Mutations in a nanobody against an RNA-binding protein from Actinomycetes

An aspartate near the end of a helix marks the binding site on the target, an RNA-binding protein from Actinomycetes. The starting nanobody surrounds it with hydrogen bonds from CDR2, while CDR3 lies across the neighbouring strands and loops. All structures and binding effects described here, however plausible, are computed predictions and not measurements.

Target sequence: MADPSAGPLDVPIRDTSIRLGQFLKLAGLIDSGADAKSVIADGLVTVNGEVEHRRGRQLHPADVVVLAGRAARVTLFGG

Starting nanobody: DVQLVESGGGLVQPGGSLRLSCAASGFTLSDYAMSWFRQAPGKEREFIGAIGARRGTLYYAVSEKGRFTISRDNSKNTLYLQMNSLRPEDTAVYYCAAQGSTTSNSADVYYRYWGQGTLVTVSS

In silico complex, binder last:
Amino acid sequence: MADPSAGPLDVPIRDTSIRLGQFLKLAGLIDSGADAKSVIADGLVTVNGEVEHRRGRQLHPADVVVLAGRAARVTLFGG
Amino acid sequence: DVQLVESGGGLVQPGGSLRLSCAASGFTLSDYAMSWFRQAPGKEREFIGAIGARRGTLYYAVSEKGRFTISRDNSKNTLYLQMNSLRPEDTAVYYCAAQGSTTSNSADVYYRYWGQGTLVTVSS
Repeated sequence: MADPSAGPLDVPIRDTSIRLGQFLKLAGLIDSGADAKSVIADGLVTVNGEVEHRRGRQLHPADVVVLAGRAARVTLFGG
Repeated sequence: DVQLVESGGGLVQPGGSLRLSCAASGFTLSDYAMSWFRQAPGKEREFIGAIGARRGTLYYAVSEKGRFTISRDNSKNTLYLQMNSLRPEDTAVYYCAAQGSTTSNSADVYYRYWGQGTLVTVSS
């Protein structure tokens, strides 16, 4: 039985990096009604297992972002 | 010694309400993001919602929005889940969890501390 939380959802980016706030929207972890700034600042998001408070944190391929137990990994386009 | 203890579960009729408590000891609850989960028999653990640290930013699973409310009382170091308009499908063991640092992307490892759970049964 497949476990939806067994690994992160791969989310490709076209550039070599992406800001955390942009990535949360791209990955579908924040919908249009959510305030990414408040969610990040209030400690709900981790990057590579450590809480991140700045929405401008630059993310690179292989970085893993978790919001409330839902994980997404930055990948390169085509990767 | 860190501990989370849920209470307030029980048997309730459909349409009823319950307020669950999650008492924290060994740490200051408002220093960490806190979450509620539930697990019905034979089903995967389901995220209900979370409250952020200091400011208490709320983040709910879309499906439970409107019926369940998360709050906390920092003077009692206690997290709450208010559940209204309960339905039989809400029957589950309810858990609170504290977010911690981890190298894993699994929900079970991502939340460093978990309570033992409190059973809610919604049945006519």

Residues are numbered sequentially along each chain, not by an antibody scheme. Each step mutates the baseline, the best nanobody so far, and is compared with it.

Step 1 makes Q99L/D108W in CDR3, where Gln99 hydrogen-bonds to the backbone of target Gly43 and Asp108 has no stable contact. The pair scores above the baseline and is carried forward. Leu99 rests against target Leu44 and Thr46, and Trp108 against target Pro4. Covering nonpolar surface probably helps, although this step cannot separate the two mutations.

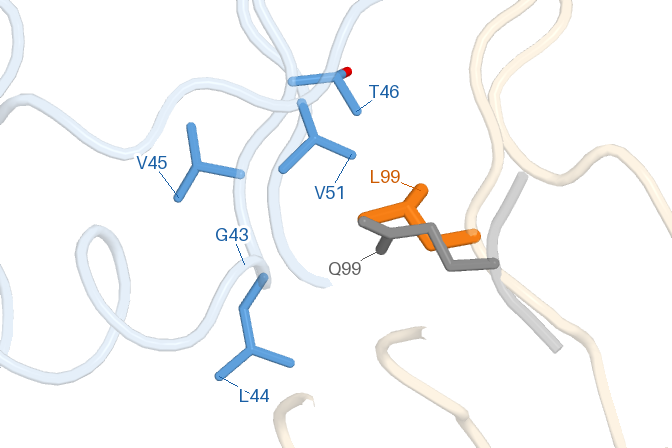
Q99L beside target Gly43, Leu44 and Thr46, with the old side chain gray, the new one orange and target residues blue. Each close-up shows one of several predicted models, with close polar atoms joined by dashes; the description keeps to bonds found in a majority of the models.

Step 2 introduces G52Y in CDR2, at a glycine that grazes target Asp42 and Leu44. The variant scores far below the baseline. It cannot be placed reliably on the target, which suggests that there is no room here for a ring.

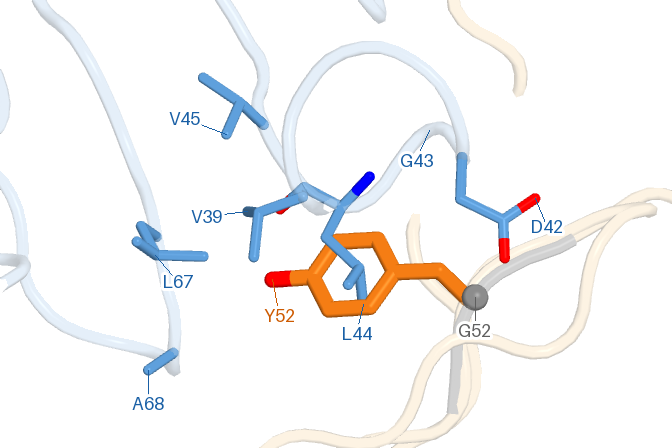
G52Y laid onto the baseline pose, near target Asp42 and Leu44.

In step 3, A53S alters a CDR2 residue whose backbone hydrogen-bonds to that of target Asp42. It scores about level with the baseline and is not kept. Ser53 preserves that bond and adds another from its hydroxyl to the same backbone, perhaps gaining only as much as it loses by leaving water.

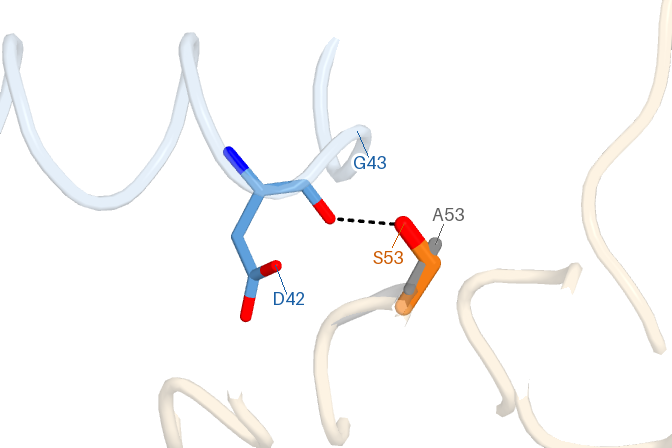
A53S beside target Asp42 and Gly43.

Step 4, T102H, replaces a CDR3 threonine in faint contact with target Gly49. The result is a near tie, and the baseline stands. His102 forms a backbone hydrogen bond with that glycine, but binder Trp108 loses target Pro4, so the changes may cancel.

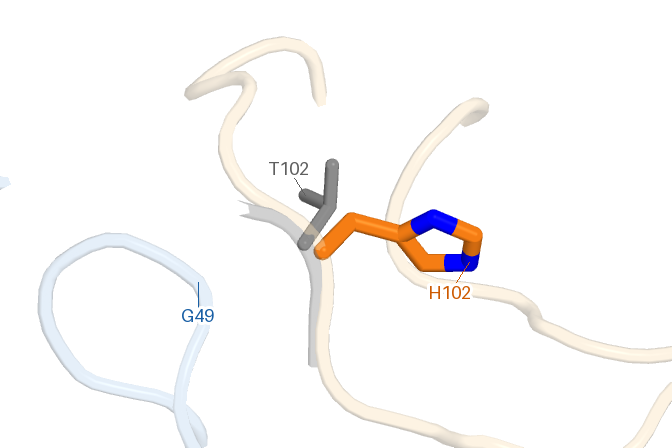
T102H beside target Gly49.

Step 5 combines G52E/A53D, at the glycine bordering target Asp42 and Leu44 and the alanine bonded to the Asp42 backbone. This design scores far below the baseline, and no dependable pose emerges. Two new carboxylates could repel the target aspartate, though crowding at binder position 52 may be enough.

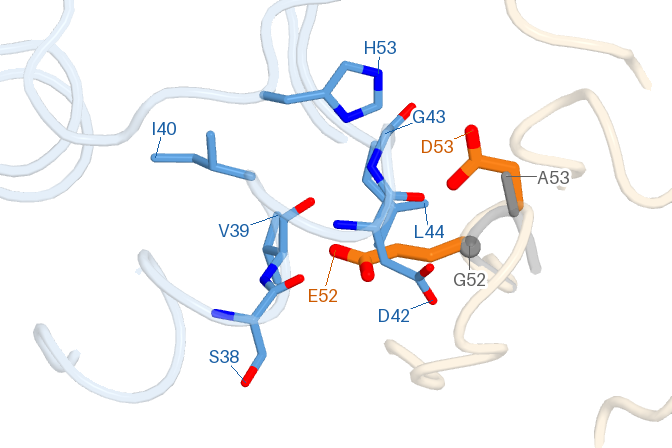
G52E/A53D laid onto the baseline pose, near target Asp42, Leu44 and His53.

Step 6 makes S35N in CDR1, where the serine has no lasting contact with the target. Scoring above the baseline, the variant replaces it. Asn35 only brushes target Ala68 and Gly69, but binder Phe37 now meets Ala68. Binder Tyr59 leaves target Leu29 and Ala68 to lie against Ile30 and bond to the Asp31 backbone. The benefit may therefore come indirectly, through these aromatic neighbours.

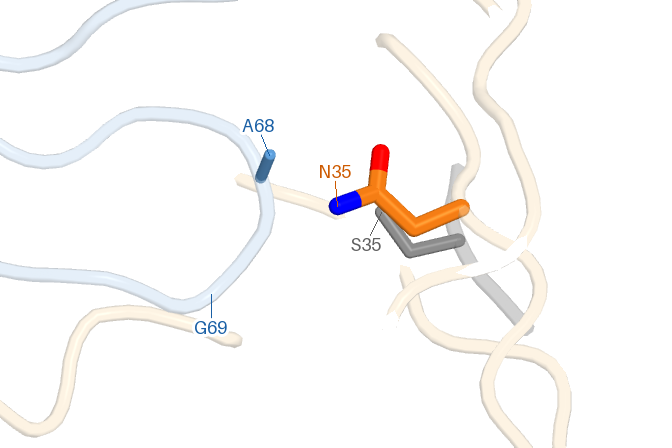
S35N beside target Ala68 and Gly69.

Step 7 applies G100W/S101D in CDR3, where Gly100 lightly touches target Gly49 and Val51, and Ser101 skims target Gly49 and Glu50. Together the mutations score below the baseline. Asp101 contacts target Val51 and bonds to its backbone, while Trp100 finds almost nothing to cover. Unused bulk, an acid near target Glu50, or lost packing on target Val45 and Val64 could each contribute.

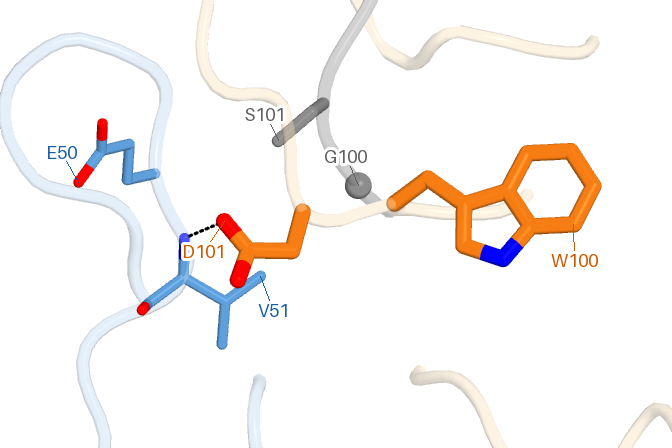
G100W/S101D near target Glu50 and Val51, with the old binder laid onto the new pose.

In step 8, G52L puts leucine in place of the glycine beside target Asp42 and Leu44. It scores far below the baseline and has no trustworthy pose. Leucine would suit the target's Leu44 chemically, so size is the likelier obstacle.

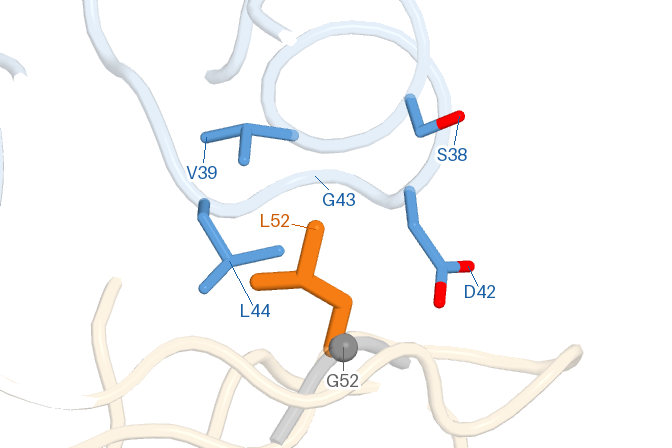
G52L laid onto the baseline pose, near target Val39, Asp42 and Leu44.

Step 9, W108D, reverts a tryptophan that now lies along target Pro4, Ser5, Gly7 and Pro8. The reversion scores about the same as the baseline, so Trp108 stays. Asp108 holds none of these contacts, implying that this packing near the target's N-terminus adds little and that Q99L probably supplies the gain in step 1.

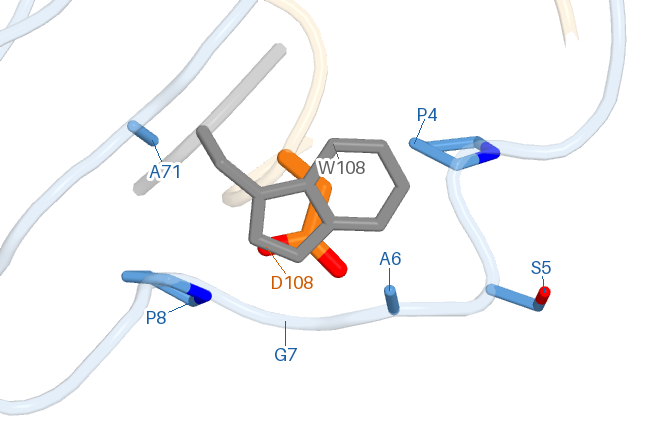
W108D beside target Pro4, Ser5, Gly7 and Pro8.

Step 10 tests G52H at the glycine that skirts target Asp42 and Leu44. Histidine scores far below the baseline, with no reliable placement. Aromatic, aliphatic and polar replacements fare alike, suggesting that CDR2 needs either the small size of glycine or its backbone freedom.

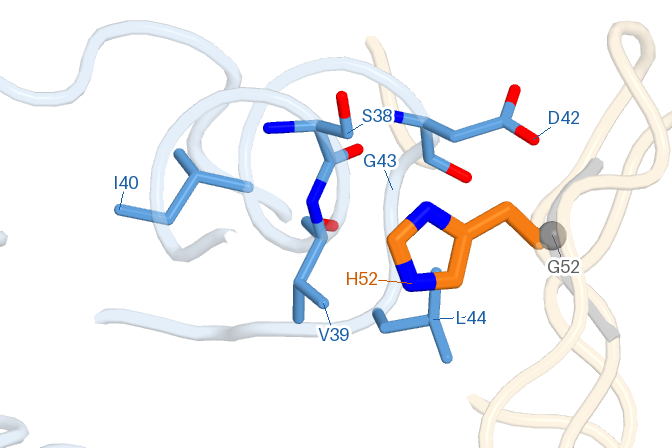
G52H laid onto the baseline pose, near target Val39, Asp42 and Leu44.

Step 11 makes Y110M in CDR3, where the tyrosine covers target Val64 and Val66. The mutant scores below the baseline. Met110 finds no stable contact, and binder Phe37, Leu99 and Tyr111 each lose one. The flexible chain seems to surrender the ring's packing without supplying anything in return.

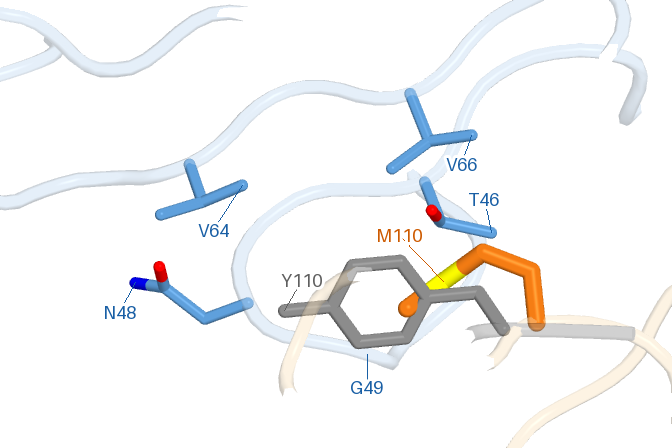
Y110M beside target Thr46, Val64 and Val66.

Step 12 makes Y110S, replacing the same ring over target Val64 and Val66. Serine scores above the baseline and is adopted. It hydrogen-bonds to target Thr46 and sits against both Thr46 and Val66. Binder Ala107 gains a backbone bond with target Gly49, while binder Val109 and Trp114 reach target Asp3 and Ala2, respectively. A short side chain with a well-placed hydroxyl plausibly lets CDR3 settle closer than tyrosine or methionine allows.

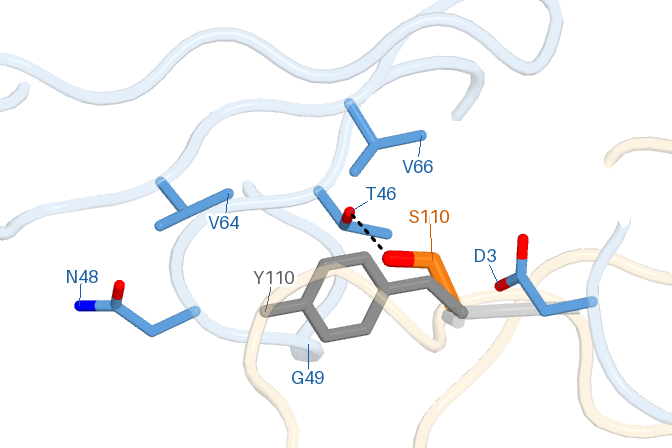
Y110S beside target Thr46, Gly49 and Val66.

In step 13, S101N changes a CDR3 serine that now hydrogen-bonds to target Glu50. The variant scores on a par with the baseline and is set aside. Asn101 leans on that glutamate and bonds to the backbone of target Val51, apparently an even trade.

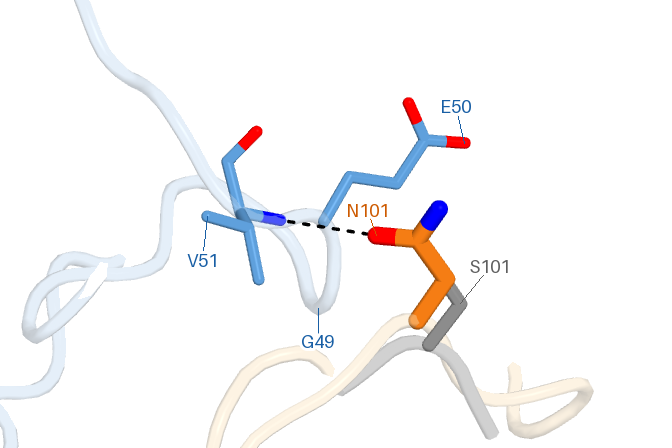
S101N beside target Glu50 and Val51.

Step 14 introduces A53R at the alanine that shares a backbone bond with target Asp42. Arginine scores far below the baseline. It keeps that bond and adds others to target His53 and the Ala41 backbone, but binder Phe37 loses target Ala68 and Gly69, and binder Thr57 loses target Ser38. Binder Glu44 also approaches the like charge of target Asp3. Accommodating the long side chain may cost more across the interface than it gains locally.

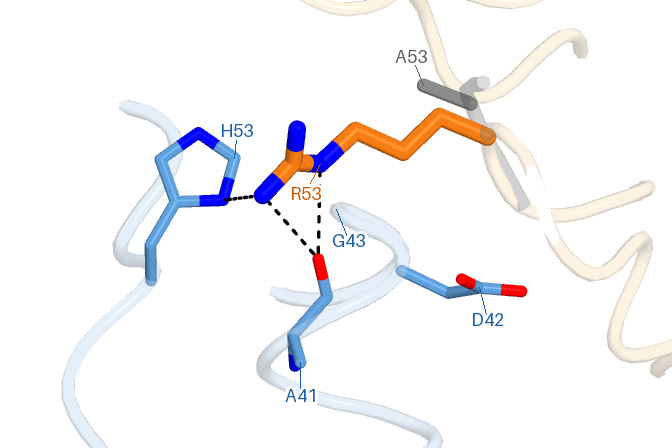
A53R beside target Ala41, Asp42 and His53.

Step 15 pairs A107P/S110Y. Binder Ala107 touches target Asn48 and Val64 and bonds to the Gly49 backbone, while binder Ser110 engages target Thr46 and Val66. The combination scores below the baseline. Pro107 retains only target Asn48, Tyr110 rests on target Val66 and Ala71, and both hydrogen bonds disappear. Proline has no amide hydrogen to donate, but undoing step 12 could explain the drop by itself.

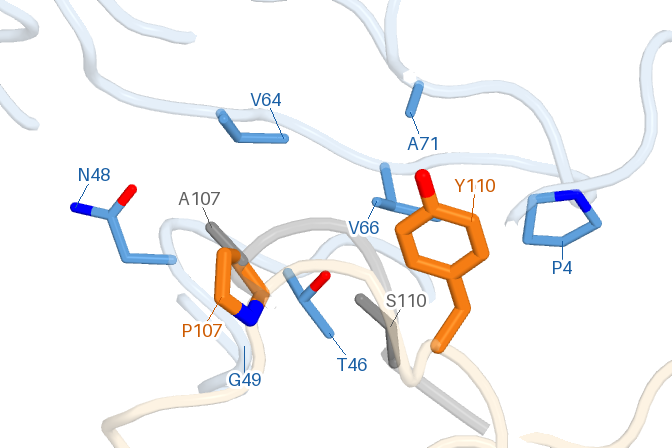
A107P/S110Y beside target Thr46, Asn48, Gly49 and Val66.

Step 16 makes A53Y/Y111K, where Ala53 bonds to the backbone of target Asp42, and Tyr111 in CDR3 covers target Gly69 and bonds to its backbone. The double mutant scores far below the baseline. Tyr53 keeps the backbone bond and presses against target Asp42, Gly43 and His53, but Lys111 has no steady partner and the nanobody shifts on the target. Either the added bulk or the lost ring could be responsible.

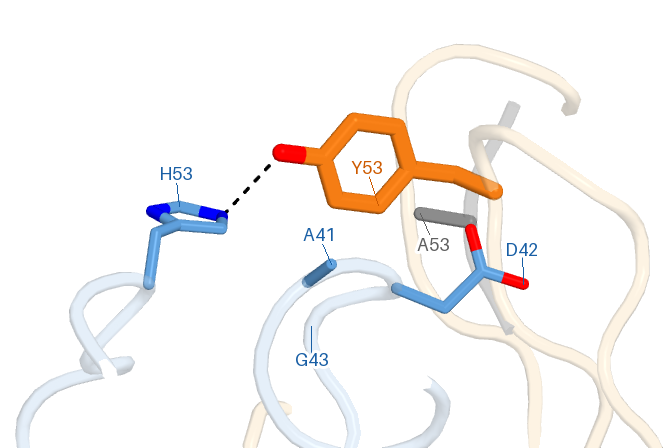
A53Y beside target Asp42, Gly43 and His53.

Step 17, R54K, exchanges a CDR2 arginine in marginal contact with target Asp42. It scores roughly even with the baseline and is not retained. Lys54 gains a hydrogen bond to that aspartate through its backbone, and the unchanged positive charge may explain the small effect.

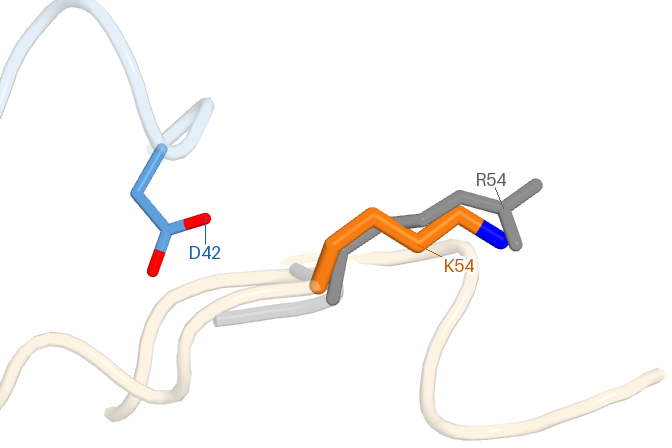
R54K beside target Asp42.

The best design is that of step 12, carrying S35N/Q99L/D108W/Y110S. It scores far above the starting nanobody, and its interface is predicted with moderate confidence.

Final nanobody: DVQLVESGGGLVQPGGSLRLSCAASGFTLSDYAMNWFRQAPGKEREFIGAIGARRGTLYYAVSEKGRFTISRDNSKNTLYLQMNSLRPEDTAVYYCAALGSTTSNSAWVSYRYWGQGTLVTVSS

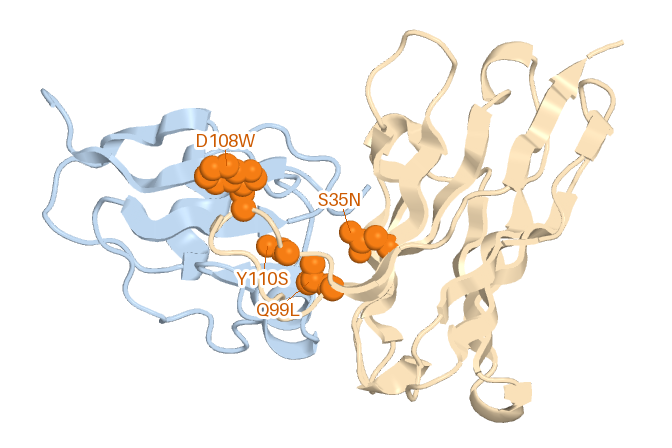
The final complex, with the target pale blue, the binder pale orange and side chains that differ from the start as orange spheres.

The predictions favor a binder that fits a compact CDR2 around target Asp42, holding it through the backbone of Ala53, Arg55 and Gly56 and through Thr57. Binder position 52 is best left as glycine, and position 53 as alanine or serine. Along the target's strands, they favor a nonpolar Leu99 against target Leu44, Val45 and Thr46, a small hydroxyl-bearing Ser110 at target Thr46, and an Ala107 backbone bonded to target Gly49. Binder Phe37, Phe47 and Tyr111 give aromatic cover to target Ala68 and Gly69, apparently helped by binder Asn35.

Binder positions 54, 101, 102 and 108 tolerate the single mutations tried. The models disfavor every side chain tried at 52, arginine at 53 and methionine at 110, as well as the pairs G100W/S101D, A107P/S110Y and A53Y/Y111K. Extra contacts alone do not ensure stronger predicted binding, especially when they come with lost packing elsewhere.